User: A phenylalanine flanked by loops and acidic side chains marks this site on a DUF1877 family protein from Thermomonosporaceae. I have the target and a helical minibinder of 87 residues.

Target: MGVIFEYFRAADRDTARARLLSTPYGTPEPAVDAVDTKGYDPFVVMGRLMALVLNRPWSPDLVSEEIIWPEEPYPENEEDLPEDSPWNSGVVLVELPASFRDAFADVDDYALPWIADQWHRIEELDGGVDAGLALDFIEEFVAFTRRAEQAGDRLYCLMVA

Starting binder: DDDDDDDEDREYLRIIDEFRKEAYEARNDPEEKQKLRRKILREILKVRRGARKTEAQQWFIYHLWLLLIYFDDDDDRFFRRFFARRR

Predicted starting complex, target first:
């Protein structure tokens, strides 16, 4: 199985982190409003989509996510990482910048078919997604970001490896 | 200095090549694949936690994400991505 990237909205990072109260030993609490993906990471795959939405080239600093769980410092010496460390759990939670939400929420719906046509062709998707399926996903994701913007929520990405 | 950048790039290339070799060795073992996915993810997060990222570190993170994406390639992968459950 692959890495799951679940994008969800929450009012703040404390609310978002509350989903992980039983982690690493239990499953995260379900999100109220989320878009689940397999392999659409926020930095490369979704970052390239954000770049297309903004009509600019992708760059490595476009998405500036912040790790908000685990809260423990990453140890300076990885040899000291306990087997039961949250850093060994395969679960990570990041907070996405407001600019990520706003880019998608503010996009012109008229542009979405063109964006989908370009995005489904990116090397990182490796031909596994046709333009119609890409458009369906993008419409879903845009609608989700608009719900977040309207509520004043931030976006988070829960990663499960 | 240009020499320092070249040394950093060579070290990052070496790490990526080692992960590719590990991915090949793990290709038929789901538990080893999961362990490797977690290891690659940890490496990404280690570099991403840094306050300031050099151009070489940004290139390194990009390629680690690519590894994670391609290593995690499963026949139904993209289909599942499009129909992942919503809340």
């Amino acid at each position: 199985m692959g890495v799951i990237f679940e994008y969800f909205r929450a009012a703040d990072r404390d609310t978002a982190r509350a989903r992980l109260l039983s982690t690493p030993y239990g499953t995260p609490e379900p999100a109220v409003d989320a878009v689940d993906t397999k392999g659409y990471d926020p930095f490369v795959v979704m970052g390239r989509l954000m770049a297309l939405v903004l009509n600019r080239p992708w760059s490595p600093d476009l998405v500036s996510e912040e790790i908000i769980w685990p809260e423990e410092p990453y140890p300076e010496n990885e040899e000291d990482l306990p087997e039961d460390s949250p850093w060994n759990s395969g679960v990570v939670l990041v907070e996405l910048p407001a600019s990520f939400r706003d880019a998608f929420a503010d996009v012109d719906d008229y542009a979405l078919p063109w964006i989908a046509d370009q995005w489904h062709r990116i090397e990182e998707l490796d031909g596994g997604v046709d333009a119609g399926l890409a458009l369906d996903f993008i419409e879903e994701f845009v609608a989700f970001t608009r719900r977040a913007e309207q509520a004043g929520d931030r976006l988070y990405c829960l990663m499960v490896a | 200095d240009d020499d320092d950048d070249d040394d950093e790039d060579r070290e990052y290339l070496r790490i990526i090549d080692e992960f590719r070799k590990e991915a090949y060795e793990a290709r038929n073992d789901p538990e080893e694949k999961q362990k490797l996915r977690r290891k690659i993810l940890r490496e990404i997060l280690k570099v991403r936690r840094g306050a300031r990222k050099t151009e070489a570190q940004q290139w390194f993170i990009y390629h680690l994400w690519l590894l994670l994406i391609y290593f995690d390639d499963d026949d139904d992968r993209f289909f599942r991505r499009f129909f992942a459950r919503r809340r």

How does the binder sit?

Advisor: Its second helix runs past the target's V92, W87 and Y74, while its third covers that phenylalanine, F43, and reaches E124. All structures and effects here come from comparing computed models, so none is measured. Each trial is judged against the working design, the best so far.

User: The first trial combines R38L, R48N and F82W. Binder R38 touches target G90 and hydrogen-bonds to the A161 backbone, binder R48 meets target F43, V63 and E65, and F82 has no regular partner. How does the interaction change?

Advisor: It is predicted to be greatly diminished, and the model cannot place the binder reliably. Removing both arginines' contacts may be responsible, but no single mutation can be blamed.

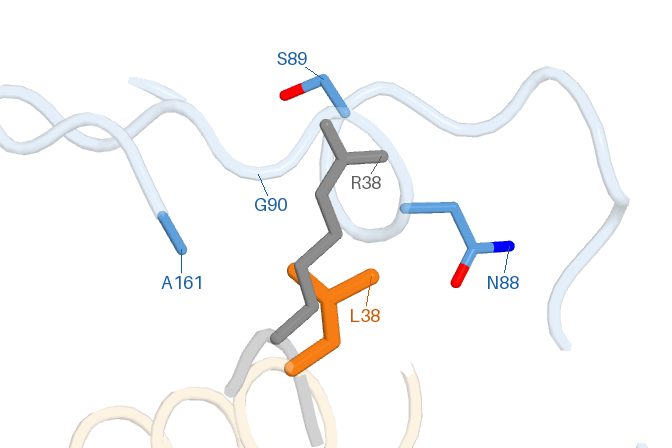
R38L near target N88, S89, G90 and A161, with the old side chain gray, the new one orange and target residues blue. Throughout, dashed lines are the polar contacts of just the one model drawn; the text goes by what most predictions agree on, which may be fewer bonds.

User: Binder R37 hydrogen-bonds to the target's M1 backbone and touches G2, while I61 rests on target F43. Is R37K with I61K predicted to bind better?

Advisor: No, predicted worse. K37 keeps the hydrogen bond but leaves G2, and K61 keeps F43 while adding a salt bridge to target E65. The lost packing may matter, though the mutations are not separated here.

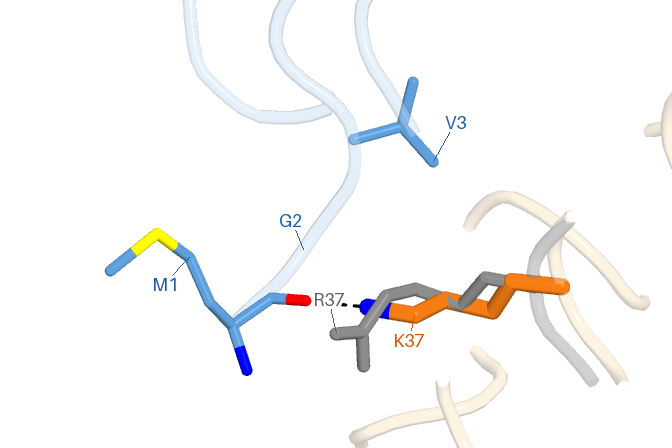
R37K beside target M1, G2 and V3.

User: Q58, in the binder's third helix, lies against target P60. Gain, loss or no change from Q58K?

Advisor: Essentially no predicted change. Lysine keeps P60 and pairs with target D61, but the charge pair perhaps earns too little to offset the water it displaces. The starting design stays.

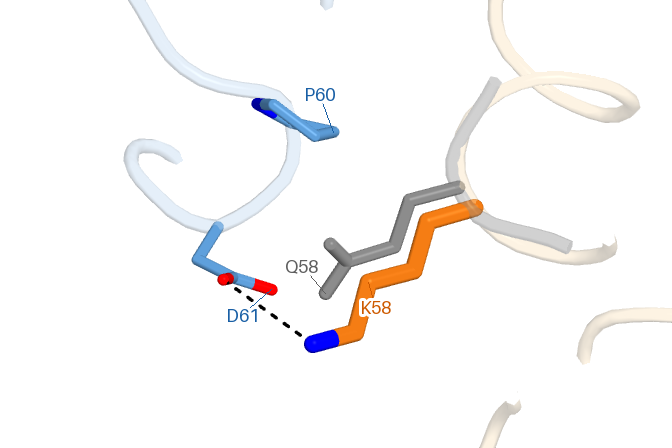
Q58K beside target P60 and D61.

User: Binder W65 sits among target F5, D41, F43, V44 and M159, while F78, in the fourth helix, makes no lasting contact. What do W65Y and F78L do?

Advisor: They enhance the predicted interaction, and both enter the working design. Y65 retains D41, F43 and M159 and hydrogen-bonds to target E65, while L78 only grazes target D126. An aromatic ring with a polar tip plausibly suits this partly greasy, partly acidic patch, although the credit belongs to the pair.

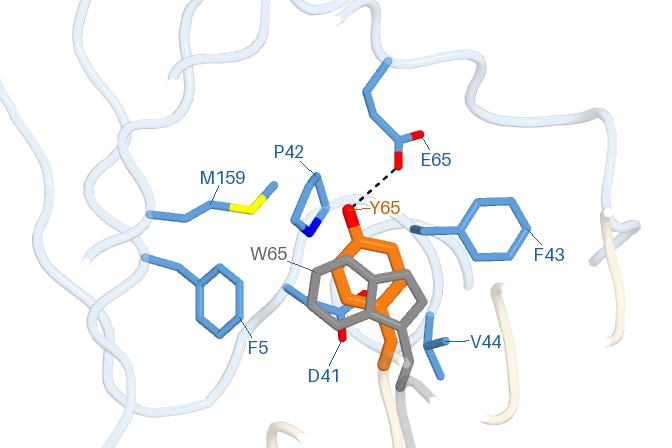
W65Y among target F5, D41, P42, F43, V44, E65 and M159.

User: Binder R37 now meets target M1 and V3, and L41 touches target G90 and V92. Does R37K with L41I make a better predicted binder?

Advisor: No, a worse one. K37 loses the M1 hydrogen bond, and I41 trades its partners for target A161. Isoleucine branches closer to the backbone and may fit less well, but either mutation could be at fault.

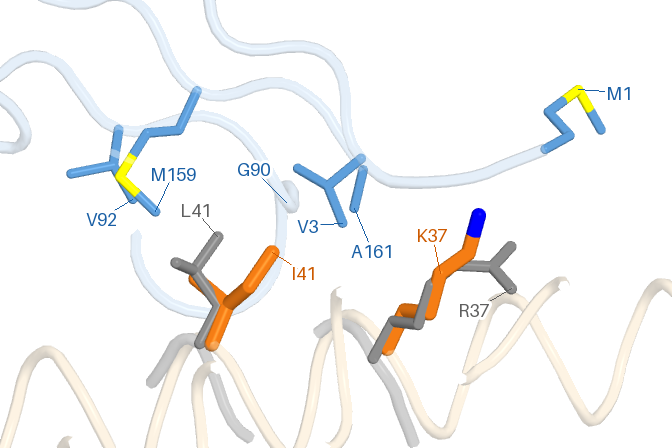
R37K and L41I near target M1, V3, G90, V92, M159 and A161.

User: Binder Y65 touches target D41, F43, M159 and E65, and L78 brushes D126. Gain, loss or no change from Y65R with L78H?

Advisor: A predicted loss, with a shifted pose. R65 forms a salt bridge with target D41 and a hydrogen bond to the G39 backbone but leaves F43 and M159, while H78 finds no partner. Charge pairing seems a poor substitute for the ring's packing, though H78 may contribute.

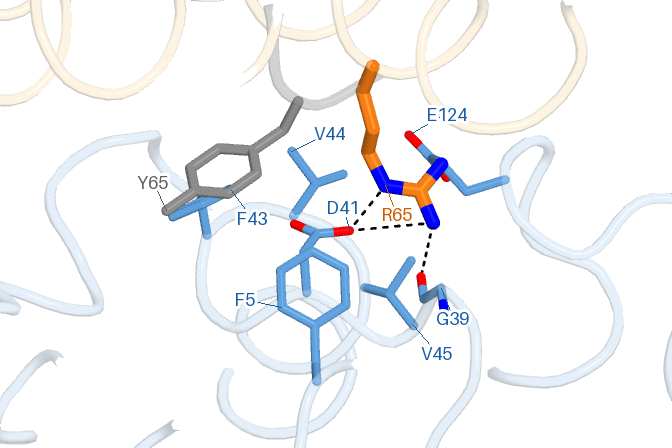
Y65R among target F5, G39, D41, F43, V44, V45 and E124.

User: Q34, in the binder's second helix, only skims target A161. How does Q34L alter the interaction?

Advisor: It leaves the predicted interaction about the same and is not kept. Leucine also just skims A161, probably too lightly to bury much surface. Binder R38 loses its hydrogen bond to A161 without evident cost.

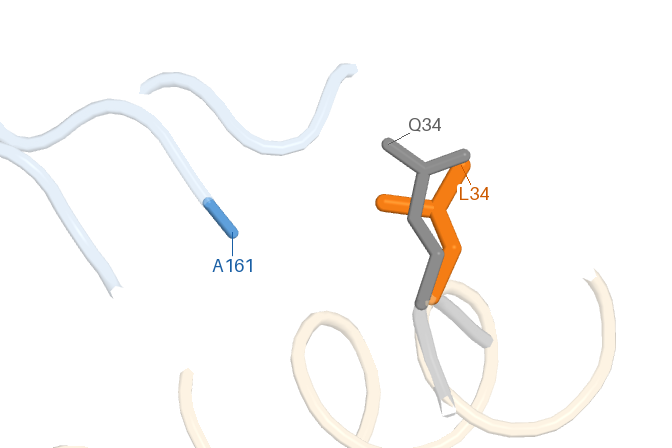
Q34L beside target A161.

User: Binder L41 touches target G90 and V92. Y62 lies against target V44 and W58 and hydrogen-bonds to target R48 and E124, while R85 pairs with target E123. Is the L41P, Y62R, R85H variant predicted to be better?

Advisor: No, predicted far worse, with no dependable placement. Proline tends to break helices, and arginine at 62 would bring a positive charge near the target's R48. Either could hurt, as could losing the E123 salt bridge.

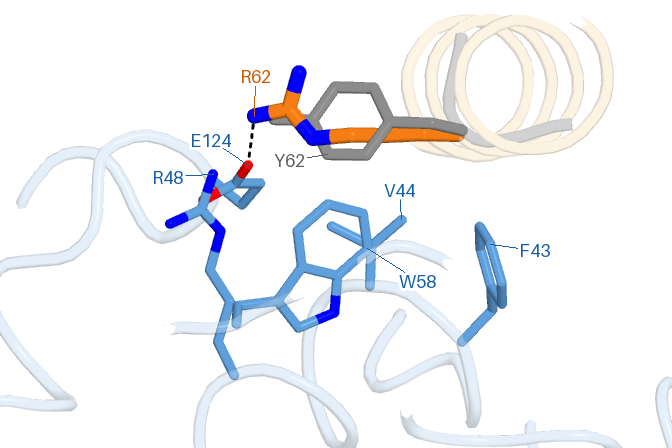
Y62R near target F43, V44, R48, W58 and E124.

User: Binder L41 still rests on target G90 and V92, and R81 forms salt bridges with target E123 and D126. Gain, loss or no change from L41Y with R81Y?

Advisor: A large predicted loss, and the binding geometry becomes uncertain. Tyrosine may crowd the space at 41, and at 81 it cannot replace the charge. Every variant altering L41 so far fares worse, but each carries other mutations.

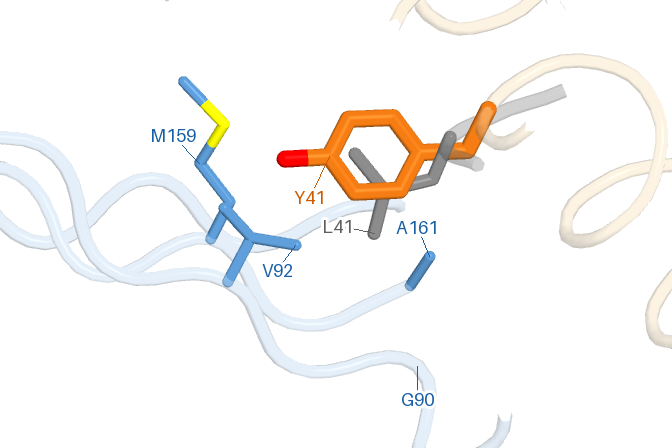
L41Y near target G90, V92, M159 and A161.

User: The binder's R48, in its second helix, touches target F43 and I67 and forms a salt bridge with E65. What does R48I do to the interaction?

Advisor: It greatly enhances it in the predictions and joins the working design. I48 nestles against target E65 and I67, and binder Y65 regains target F5 and V44. A compact hydrophobic side chain probably fits better than a long charged one, letting the neighbouring helix settle. This also shows that losing the salt bridge need not explain the first trial.

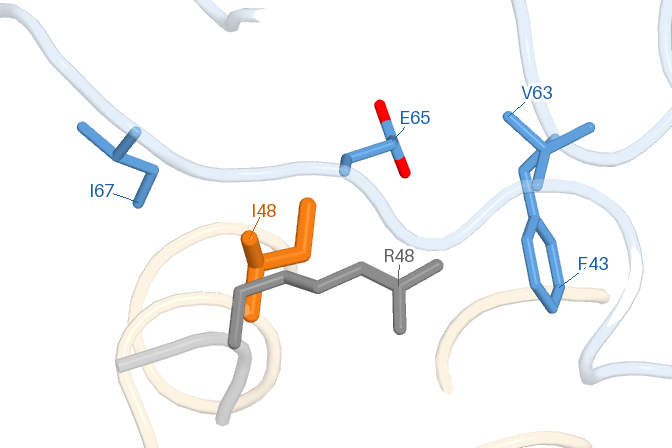
R48I near target F43, V63, E65 and I67.

User: Binder L45 touches target I67, W87 and V92, while V47 and A56 have no consistent partners. Is L45A with V47Q and A56V predicted to bind better?

Advisor: No, predicted comparable, so none is adopted here. A45 keeps W87 and V92 but loses I67, and Q47 and V56 stay clear of the target. Binder L41 picks up target M159, which may compensate.

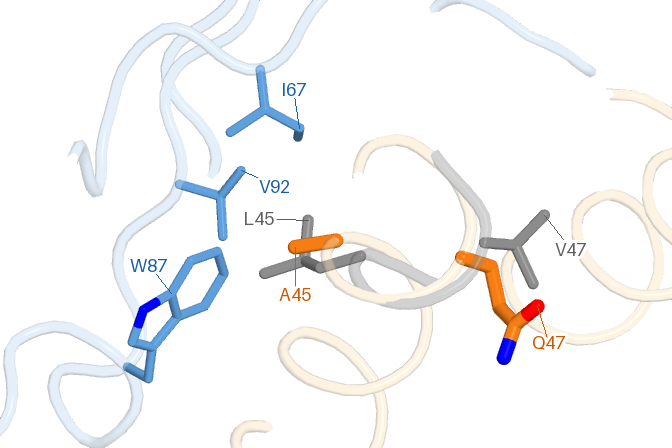
L45A and V47Q, with target I67, W87 and V92.

User: Binder R38 lies along target S89 and G90 and hydrogen-bonds to the A161 backbone. Gain, loss or no change from R38K?

Advisor: No appreciable predicted change, so arginine stays. Lysine keeps S89 and G90 without the hydrogen bond, again suggesting that this bond adds little.

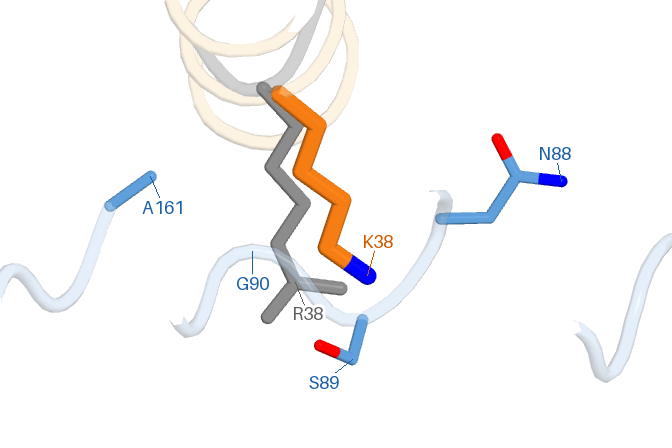
R38K near target N88, S89, G90 and A161.

User: Binder R37 hydrogen-bonds to the target's M1 backbone and touches G2 and V3. L45 meets target I67, W87 and V92, and D73, in the third helix, also bonds to M1. How do R37L, L45A and D73R alter the interaction?

Advisor: The predicted interaction is enhanced, and all three are carried forward. L37 covers G2 and V3, A45 keeps W87 and V92, and R73 hydrogen-bonds to the target's E124 backbone. Binder Q34 now engages M1 and G2. Leucine may suit the target's nonpolar N-terminus, and arginine the acidic region around E124, but their shares are unresolved.

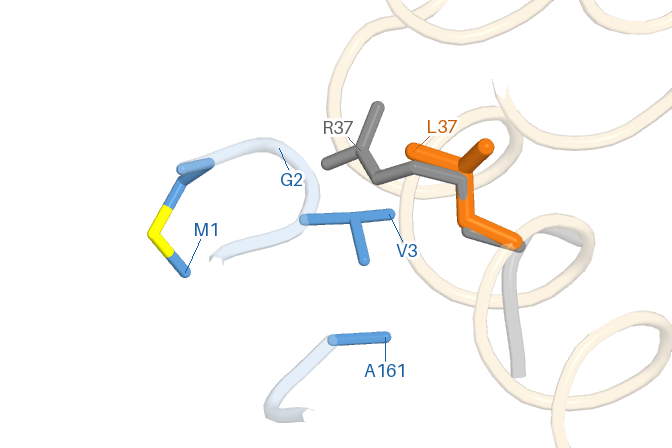
R37L near target M1, G2, V3 and A161.

User: With binder L37 against target G2 and V3, is L37K predicted to be the better binder?

Advisor: No, predicted worse. Lysine hydrogen-bonds to the M1 backbone but leaves G2 and V3, and binder Q34 loses M1 and G2. As a lone mutation, it suggests that covering this segment is worth more than that bond, and it fits the earlier losses involving K37.

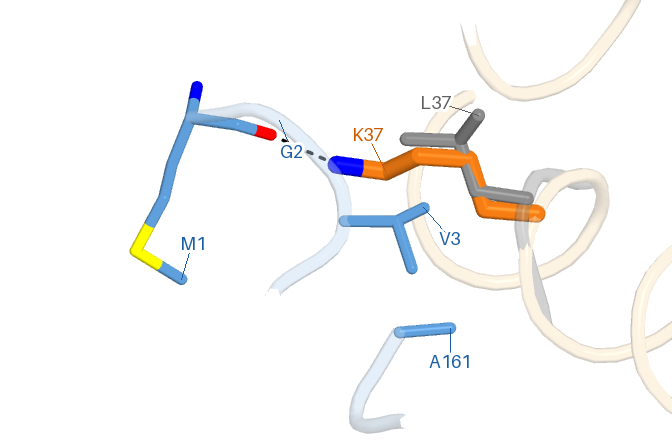
L37K near target M1, G2, V3 and A161.

User: D3, in the binder's first helix, stays away from the target, and I61 touches target F43. Gain, loss or no change from D3E with I61K?

Advisor: Little or no predicted change, and neither is kept. E3 remains unengaged, while K61 reaches target F43 and pairs with E65. Lysine's carbon chain may stand in for isoleucine, which points toward R37K as the problem in the second trial, albeit in a different background.

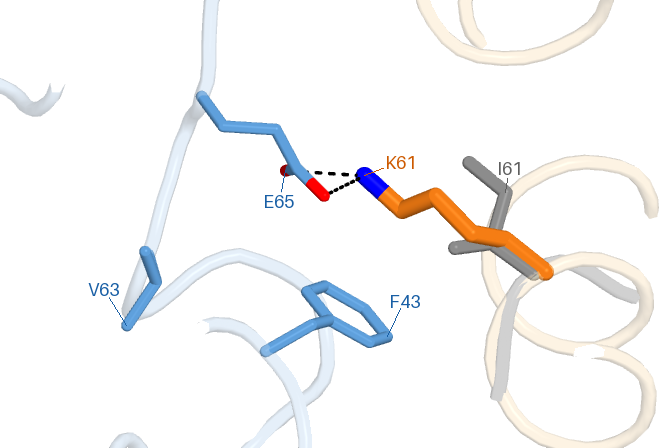
I61K near target F43, V63 and E65.

User: Binder R38 meets target G90 and A161, and I61 meets F43. R49 touches target I67 and hydrogen-bonds to the backbone of P70, E71 and E72. What do R38K, R49A and I61K do?

Advisor: They leave the predicted interaction roughly unaltered, so the working design stands. K38 keeps G90 and A161, K61 again pairs with target E65, and A49 merely brushes target I67 and W87. The contacts do not explain why losing R49's hydrogen bonds costs so little.

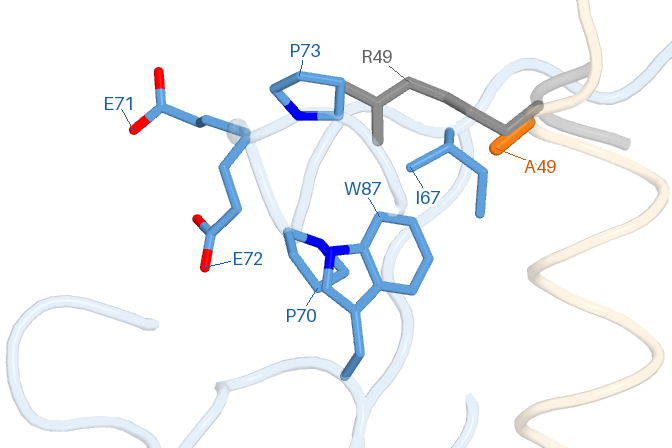
R49A near target I67, P70, E71, E72, P73 and W87.

User: Which design comes out best overall?

Advisor: The one carrying R37L, L45A, R48I, W65Y, D73R and F78L. It is predicted to bind far better than the start, with a confidently modelled interface.

Final binder: DDDDDDDEDREYLRIIDEFRKEAYEARNDPEEKQKLLRKILREIAKVIRGARKTEAQQWFIYHLYLLLIYFDRDDDRLFRRFFARRR

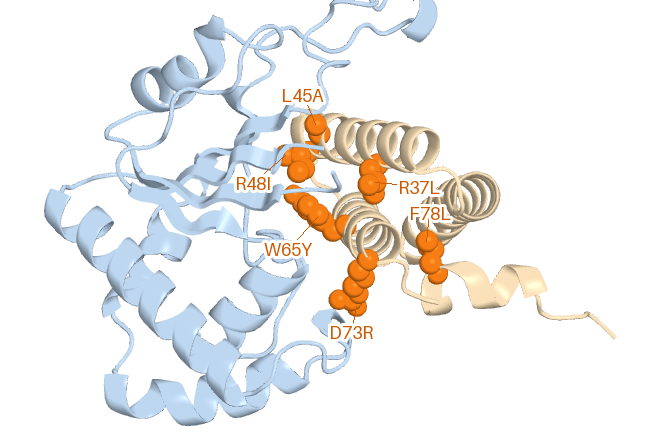
The final complex, with the target pale blue, the binder pale orange and side chains that differ from the start as orange spheres.

User: What does this target want from a binder?

Advisor: The predictions favor close packing from the second and third helices. The clearest preferences are isoleucine over arginine at binder position 48, against target I67 and E65, and leucine over lysine at 37, against target G2 and V3. With less certainty, they favor tyrosine at 65 beside target F43 and M159, leucine at 41 on target V92, and tyrosine at 62 by target V44 and W58. Alanine suffices at 45, and arginine at 73, near target E124, belongs to a favorable combination.

Binder positions 38, 49, 58 and 61 appear more tolerant, and added salt bridges to target D61 or E65 bring no predicted gain. The predictions argue against lysine at 37 and, from combined mutations only, against proline, tyrosine or isoleucine at 41, arginine at 62 or 65, and removing the arginines at 81 and 85 that can pair with target E123.